Engineer: The surface in question is a mostly helical patch, with adjoining loops, on the bacterial nitrogen regulatory protein P-II. The binder covering it is a nanobody, numbered sequentially along its chain.

Target: MQDIRKVEIIIDTFHVQDALDILDQVKVSGYTVIKDTSGKGDRGIYCSDLDCNFTSSYIMTVCINEKQLDLLVELITPLLKKVGGMCLVGDAKWVIH

Starting nanobody: QVQLVESGGGLVQPGGSLRLSCAASGIDIRDDLVGWYRQAPGKQRELVARSLPGGLKFYADSVKGRFTISRDNDKSTVYLQMNSLKPEDTAVYYCNIYDYDEDTGDFDESWGQGTQVTVSS

Folding the sequences together gives this model.
């Protein structure tokens, strides 16, 4: 098993492509997108507004390398500050076959 | 061997303009993420502008509409046009390049030595 950094991004579905463009530029090996999720956060990003017909999307990717991760965080942070959302970085083990 | 050399800094009055240049040697910047950072006395280094290979550009909120990053890939040179300068823009400005290394699967990060920009009346 290989140690990796799992990166999870929650962002307004309208802005998913902006996040994916960043992931492509920092050369992540791949990602998974789950569109049109619902939820409620402390700040109400998903469903804090009961009138919202807008959804958020969940993006998961992995970073093996620390400079790759640093660059991803540098670029995603201003996007999330502008449009709302969150980015979590966690330690994980990648099972390779 | 990669070397980055910034130039174009100096003393300027508020409202003035400067154009910073960063000459990169030993590297082809065509597919690189290039950028400018700055560090004011007593503050942490902060991103000012980033240019991606595909033409996307990112700017700090404090400089949007006033600063423009550009590049000349044929000359391996990165530029920062700074207009409507304010005293708050006083800092050492650093050129930065991330180059993807397919052999390691990570980025190589390069920095210049910096050029001083001072905005004062």
């Amino acid at each position: 098993m290989q140690d990796i950094r799992k990166v999870e991004i929650i962002i307004d579905t309208f802005h998913v492509q902006d996040a994916l463009d960043i992931l492509d530029q920092v050369k992540v090996s791949g990602y998974t997108v789950i569109k049109d999720t619902s939820g409620k956060g402390d700040r109400g990003i998903y469903c804090s507004d009961l009138d919202c017909n807008f959804t958020s999307s969940y993006i998961m990717t992995v970073c093996i390398n620390e400079k790759q991760l640093d660059l991803l965080v540098e670029l995603i942070t201003p996007l999330l500050k502008k449009v709302g959302g969150m980015c979590l970085v966690g330690d994980a083990k990648w099972v390779i076959h | 061997q990669v070397q980055l050399v910034e130039s174009g800094g100096g003393l300027v009055q508020p409202g003035g303009s400067l154009r910073l240049s960063c000459a990169a040697s030993g590297i082809d910047i065509r597919d690189d993420l290039v950028g400018w950072y700055r560090q004011a006395p007593g503050k942490q280094r902060e991103l000012v502008a980033r240019s991606l290979p595909g033409g996307l550009k990112f700017y700090a909120d404090s400089v949007k509409g006033r600063f423009t990053i550009s590049r000349d890939n044929d000359k391996s040179t990165v530029y920062l046009q700074m207009n409507s300068l304010k005293p708050e823009d006083t800092a050492v400005y650093y050129c930065n390049i991330y180059d993807y290394d397919e052999d390691t699967g990570d980025f190589d990060e390069s920095w210049g030595q910096g050029t001083q920009v001072t905005v004062s009346s």

How do they meet?

Analyst: Every structure and binding effect here comes from prediction, not from laboratory testing. The nanobody's CDR2 lies against the target's I22, Q25 and L75, with its R50 forming a salt bridge to the target's E74. CDR3 covers the target's V26, K27, N65, K67, Q68 and L71.

Engineer: What does Y98→R do in CDR3?

Analyst: Computed binding goes down sharply. Y98 rests against the target's L71, and with arginine there the nanobody has no reliable placement. Trading a ring for a charge beside a leucine may be costly in this setting. The starting design stays.

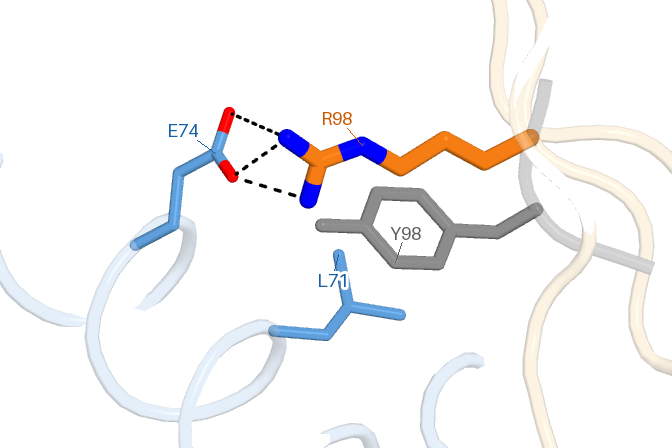
Y98→R near the target's L71 and E74, with the old side chain gray, the new one orange and target residues blue. Dashes in these pictures mark polar contacts in a single prediction; the discussion ignores those that don't recur across predictions.

Engineer: And D32→L, in CDR1?

Analyst: Predicted affinity holds about level. Neither side chain keeps a steady hold on the target, so the added hydrophobic surface probably has nothing to cover. The swap is left behind.

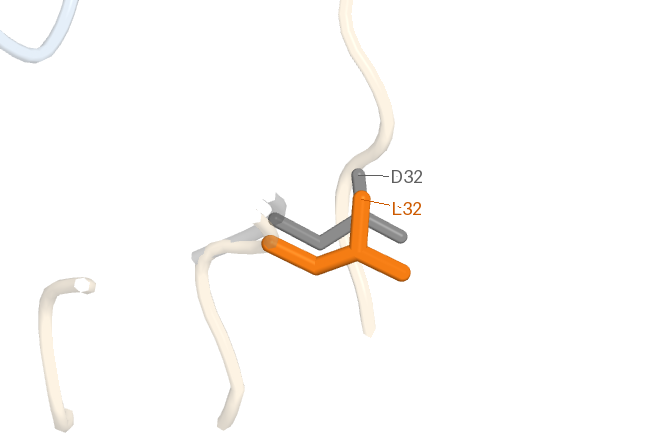
D32→L, with no target residue close enough to draw.

Engineer: What about Y100→E + F107→M, both in CDR3?

Analyst: Predicted affinity falls steeply. Y100 lies along the target's K27, and F107 nestles among its V26, K27, Q68 and L71. Glutamate could in principle pair with that lysine, but no dependable pose emerges. Losing both rings may remove too much support.

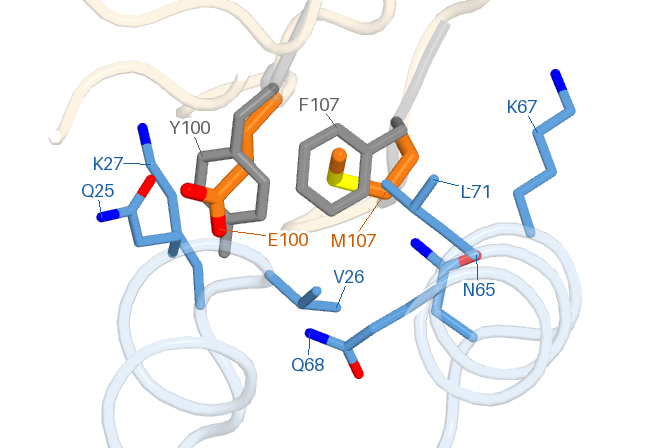
Y100→E + F107→M near the target's V26, K27, Q68 and L71.

Engineer: How does L52→V + Y98→H + F107→Y fare?

Analyst: Computed binding drops a long way, and the placement becomes uncertain. L52, in CDR2, touches the target's Q25 and L75, and valine has less reach. The other swaps add polarity where both rings meet the target's L71. Any of them could be responsible.

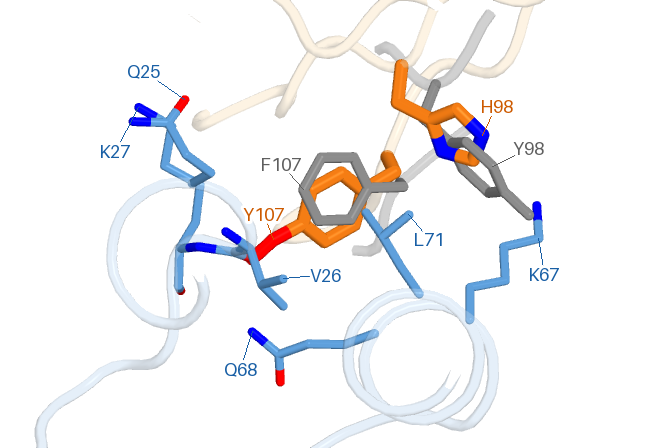
Y98→H + F107→Y near the target's V26, K27, Q68 and L71.

Engineer: And L56→V + Y98→F + F107→D?

Analyst: Again computed binding goes far down, with no trustworthy pose. L56, in CDR2, only grazes the target's D21, and phenylalanine preserves the ring at 98. Aspartate at 107 is the most drastic change, putting charge by the target's V26 and L71, though it isn't isolated.

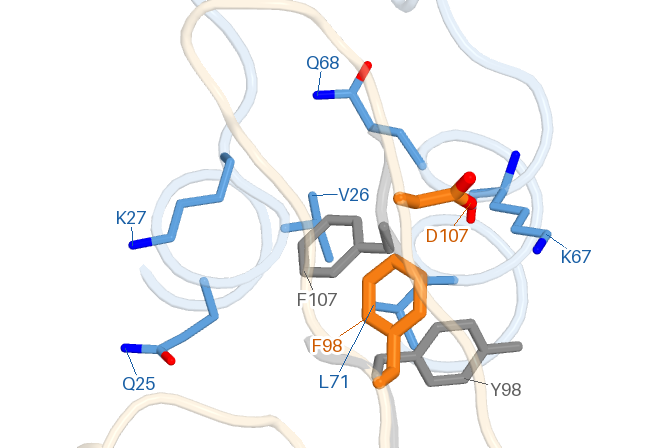
Y98→F + F107→D, laid onto the earlier pose, near the target's V26, K27 and L71.

Engineer: What happens with P53→K, in CDR2?

Analyst: Predicted affinity rises. Proline just brushes the target's Q25, whereas lysine forms a salt bridge with its D24 and a backbone hydrogen bond to Q25. These plausibly outweigh the like charge of the target's K27 nearby. The nanobody's D31 also gains a backbone bond to Q25, and its L33 moves from the target's L71 to Q25 and L75. This becomes the best design so far.

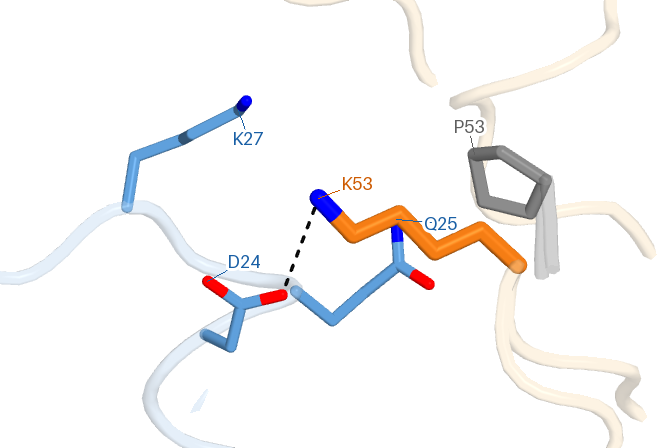
P53→K beside the target's D24, Q25 and K27.

Engineer: On that background, what does L33→A + F58→I do?

Analyst: It makes computed binding go down. F58, in CDR2, spreads across the target's I22, L75, P78 and L79, while isoleucine reaches only L75 and P78. In CDR1, alanine at 33 trades the target's L75 for L71, and the nanobody's K53 loses its salt bridge. Smaller side chains seem to cover this hydrophobic patch less well, so neither is kept.

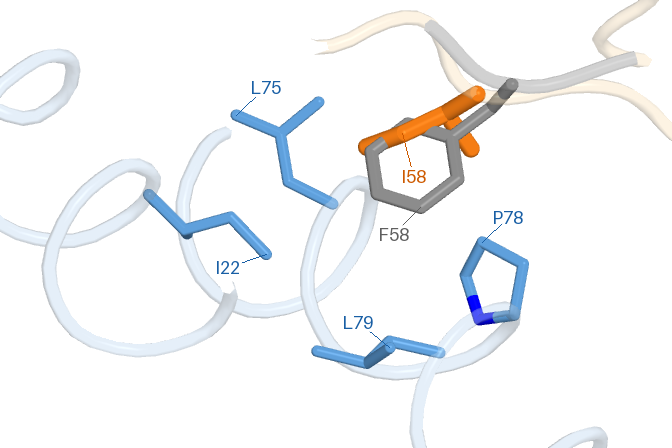
F58→I against the target's I22, L75, P78 and L79.

Engineer: How about L56→H + G105→S + E109→Q?

Analyst: A large fall in predicted affinity follows. L56 now leans on the target's D18 and I22, and histidine holds neither. CDR1 also loses its contacts with the target's Q25. In CDR3, S105 gains a backbone hydrogen bond to the target's N65 and Q109 settles against its K67, apparently too little to compensate.

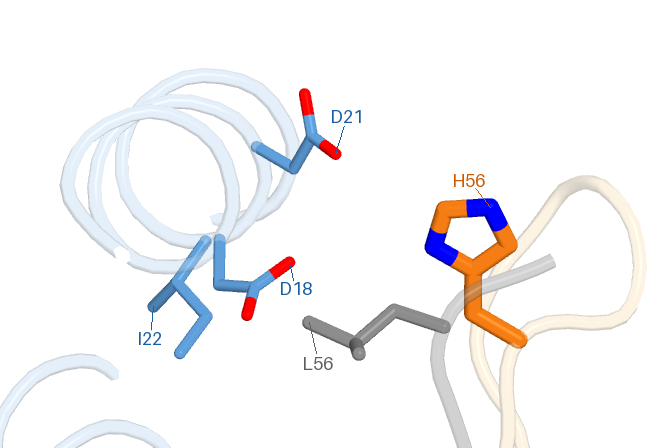
L56→H near the target's D18, D21 and I22.

Engineer: What comes of G54→S + Y98→R?

Analyst: Computed binding goes up. In CDR2, glycine makes no steady contact, while serine hydrogen-bonds to the target's D21. Arginine gives up tyrosine's contacts with the target's K67 and L71 for a salt bridge with E74. The nanobody's K53 loses its own bridge but stays against the target's D24 and Q25.

Arginine alone sharply lowers predicted affinity in the starting design, so its value seems to depend on K53, S54 or both. The pair joins the best design so far.

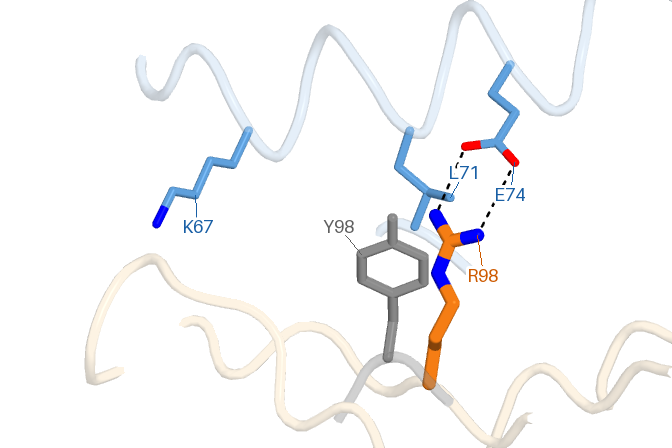
Y98→R near the target's K67, L71 and E74.

Engineer: From there, what about D99→E + Y100→F in CDR3?

Analyst: Predicted affinity hardly moves. D99 has a salt bridge with the target's K27 that the longer glutamate loses. Phenylalanine still lies against K27, without tyrosine's backbone bond to it or its contact with the target's Q68. New nanobody contacts with the target's V26 and L71 may offset this. Neither swap carries forward.

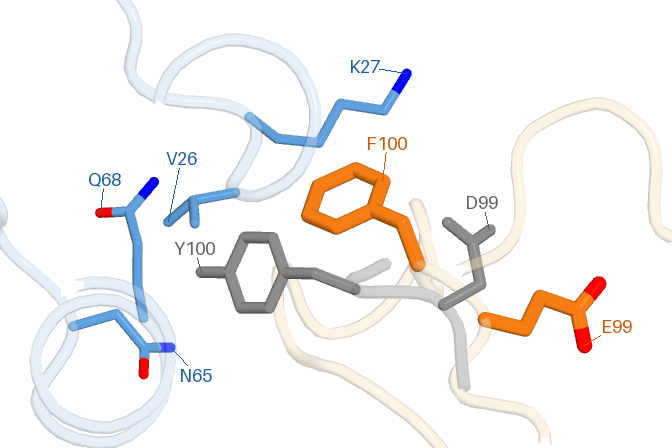
D99→E + Y100→F near the target's V26, K27, N65 and Q68.

Engineer: And D32→L + Y100→F?

Analyst: Computed binding is essentially unchanged, as is the best design so far. Either residue at 32 only skims the target's Q25. F100 retains the backbone bond to the target's K27 and sits against its I64, K67 and Q68, suggesting that tyrosine's hydroxyl is dispensable here.

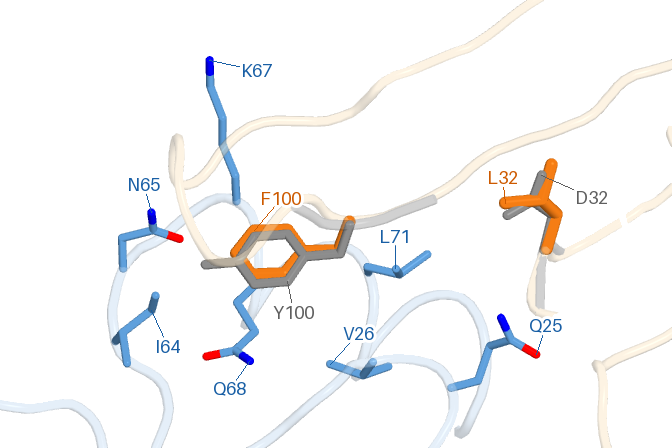
D32→L + Y100→F near the target's Q25, I64, K67 and Q68.

Engineer: What does K53→S + R98→Y + F107→V give?

Analyst: Predicted affinity falls. Serine hydrogen-bonds to the target's Q25 but no longer reaches D24. Tyrosine forfeits the salt bridge to the target's E74 and finds no steady replacement. Valine loses phenylalanine's contact with the target's L71 and scarcely meets K67. All three give something up, so the cause is unresolved.

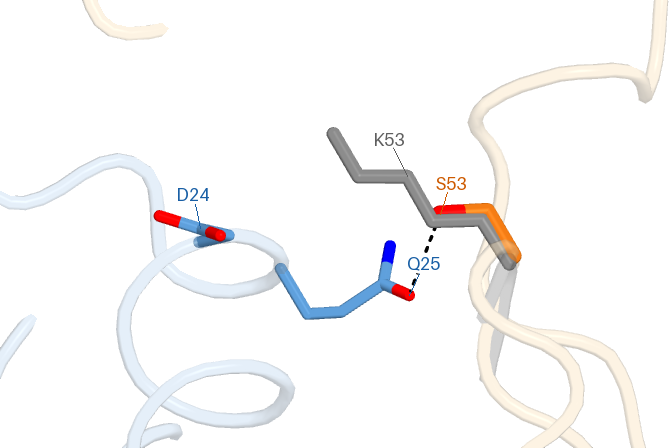
K53→S beside the target's D24 and Q25.

Engineer: How does D32→Q + Y100→W + E102→N compare?

Analyst: It leaves computed binding about where it is. Q32 stays peripheral. Tryptophan spreads more widely, adding the target's V26, I64 and N65, but the nanobody's F107 loses its hold on the target's K67 and L71. In CDR3, N102 replaces a salt bridge to the target's K27 with a hydrogen bond to that residue's backbone. Gains and losses may cancel, and nothing is adopted.

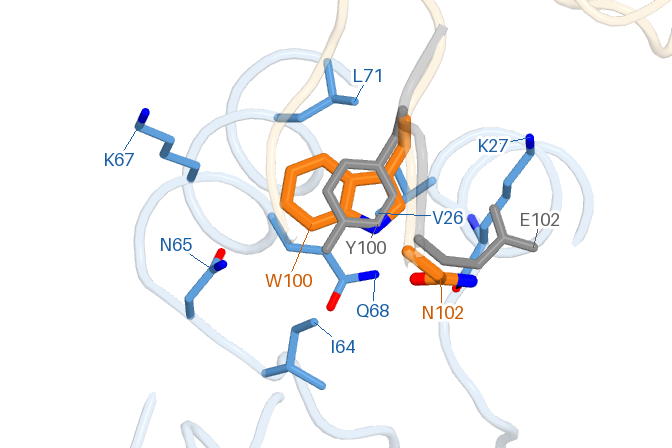
Y100→W + E102→N near the target's V26, K27, I64 and N65.

Engineer: And D99→E + D106→N, both in CDR3?

Analyst: Predicted affinity stays roughly the same. E99 again loses the salt bridge to the target's K27, and neutral N106 gives up aspartate's bridge to the target's K67. Neither pairing looks essential, perhaps because exposed charges are already well served by water. The best design so far stands.

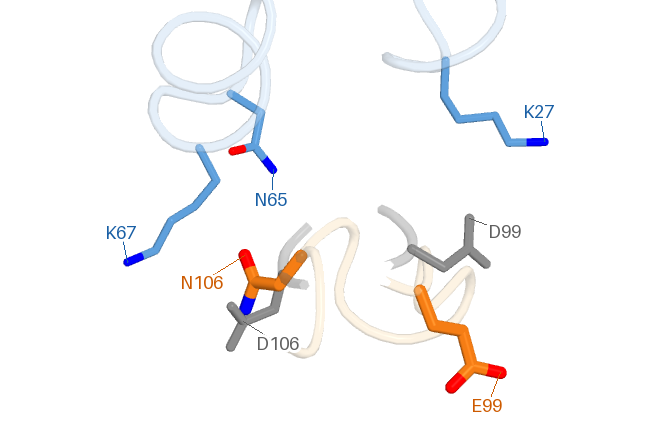
D99→E + D106→N near the target's K27, N65 and K67.

Engineer: What about L33→H + L56→M + R98→N?

Analyst: Computed binding goes down heavily, and no pose is convincing. The swaps alter L33's fit against the target's Q25 and L75, change L56 beside its D18 and I22, and remove the charge that pairs with its E74. Their separate costs can't be told apart.

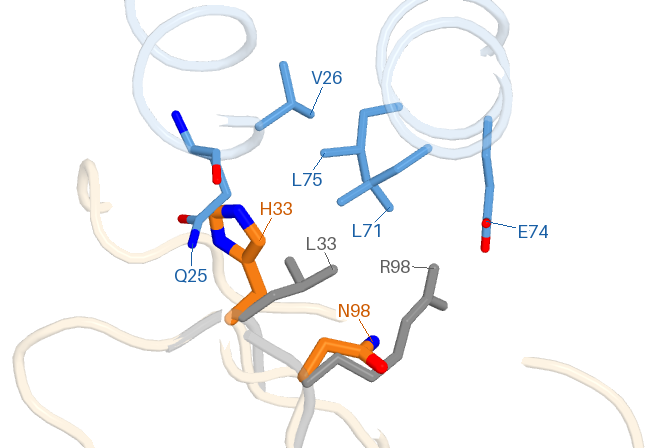
L33→H + R98→N, laid onto the earlier pose, near the target's Q25, E74 and L75.

Engineer: What happens with L52→F + K53→L in CDR2?

Analyst: Predicted affinity falls a long way. L52 fits against the target's D21, I22 and Q25, while phenylalanine meets L75 instead. Leucine at 53 still touches the target's Q25 but loses D24 and the backbone bond. The pose shifts, breaking the hydrogen bonds from the nanobody's D31 and S54. Extra bulk, lost charge or both may unseat the loop.

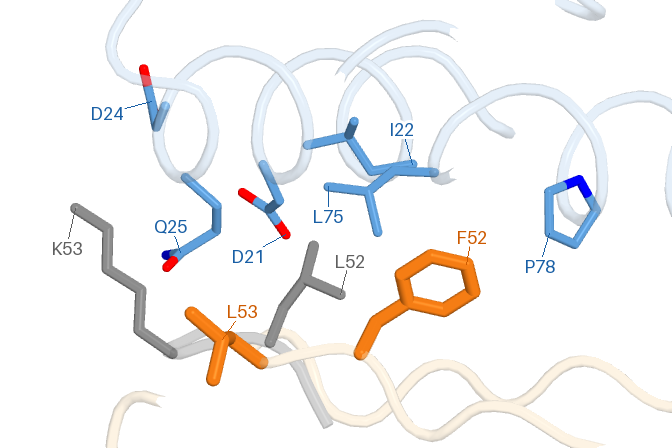
L52→F + K53→L near the target's D21, I22, D24, Q25 and L75.

Engineer: And S54→D + Y100→F?

Analyst: With these, computed binding goes down. Aspartate replaces serine's hydrogen bond to the target's D21 with a negative charge close to both D21 and D24. F100 keeps its backbone bond to the target's K27 and is tolerated in other variants, so repulsion at 54 is the likelier cause.

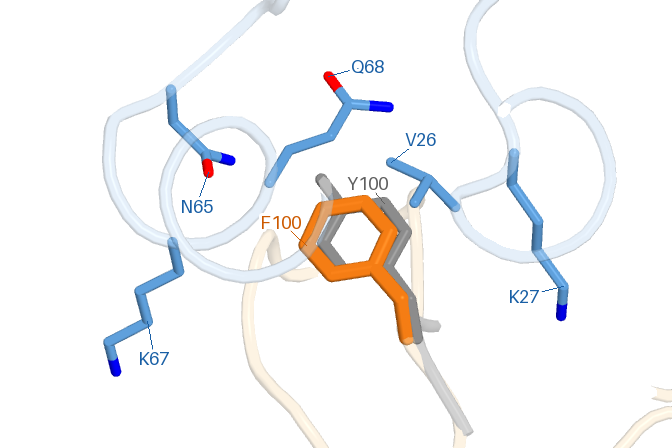
Y100→F near the target's K27, K67 and Q68.

Engineer: How does Y100→R + G105→Y do?

Analyst: The fall in predicted affinity is steep. Arginine brings positive charge next to the target's K27 and loses the backbone bond to it, and the nanobody's D99 loses its bridge there too. Tyrosine at 105 lacks glycine's backbone bond to the target's N65. Repulsion and crowding could both contribute.

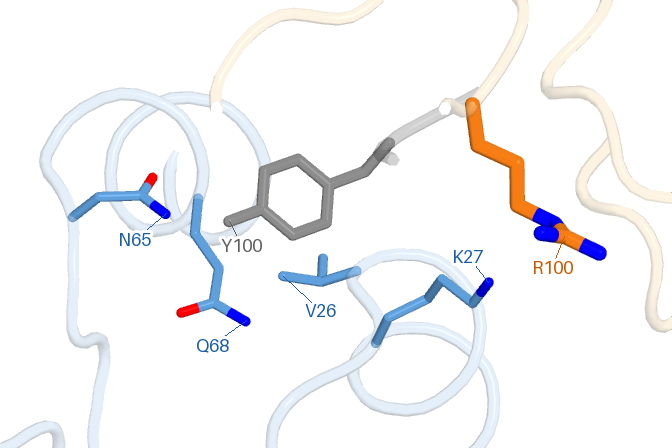
Y100→R near the target's V26, K27, N65 and Q68.

Engineer: What about E102→V + D106→N + F107→V, all in CDR3?

Analyst: Predicted affinity rises, and these swaps carry forward. V102 rests against the target's K27 in place of a salt bridge. N106 gives up the bridge to the target's K67, and V107 only brushes K67 and L71, where phenylalanine sits snugly. The contacts don't explain the gain. N106 and V107 each also appear in a variant that fails to improve, and no swap is isolated.

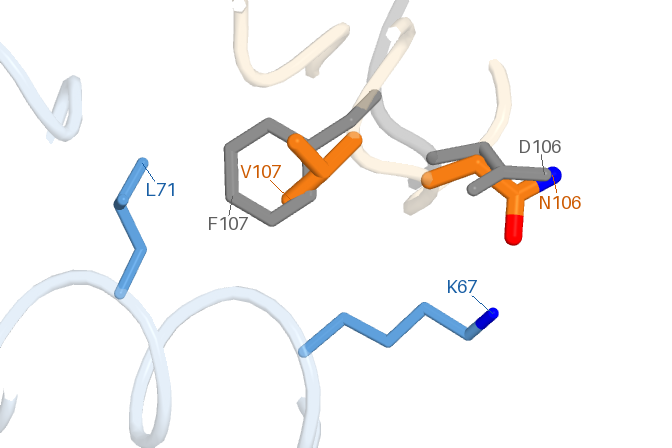
D106→N + F107→V near the target's K67 and L71.

Engineer: Which design comes out best overall?

Analyst: That one, carrying P53→K + G54→S + Y98→R + E102→V + D106→N + F107→V. Its predicted affinity is far above the starting design's, and its interface is modelled with confidence.

Final nanobody: QVQLVESGGGLVQPGGSLRLSCAASGIDIRDDLVGWYRQAPGKQRELVARSLKSGLKFYADSVKGRFTISRDNDKSTVYLQMNSLKPEDTAVYYCNIRDYDVDTGNVDESWGQGTQVTVSS

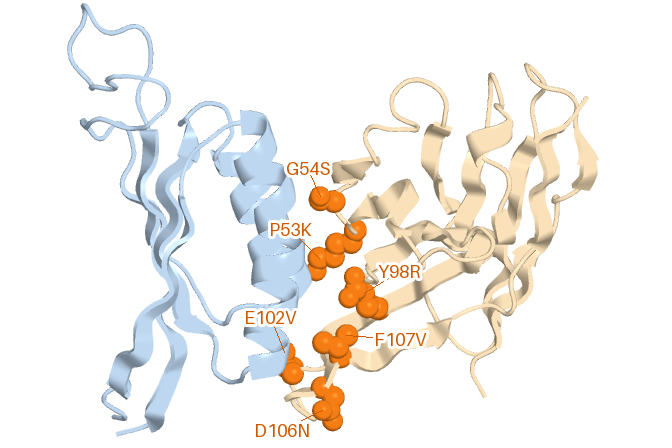
The whole final complex, with the target pale blue, the binder pale orange and side chains that differ from the start as orange spheres.

Engineer: So what does this target want from a binder?

Analyst: The predictions favor a CDR2 matched to the acidic helix face: lysine at 53 by the target's D24 and Q25, and a small neutral hydrogen-bond donor, serine, at 54 by its D21. Around them, they favor keeping the nanobody's L33, L52, L56 and F58 over the target's I22, Q25, L75, P78 and L79. The target's E74 pairs with the nanobody's R50 and R98, although R98 is favored only with K53 and S54 present.

In CDR3, the predictions favor an aromatic residue at 100 near the target's K27 and Q68, and glycine at 105 by its N65. Position 32 is tolerant, and the salt bridges from 99, 102 and 106 appear expendable. Valine can replace the ring at 107 alongside V102 and N106.

Mostly on the evidence of combined swaps, they argue against negative charge at 54, positive charge at 100, bulk at 52 or 105, and shrinking the hydrophobic side chains or making them polar at 33, 56 and 58.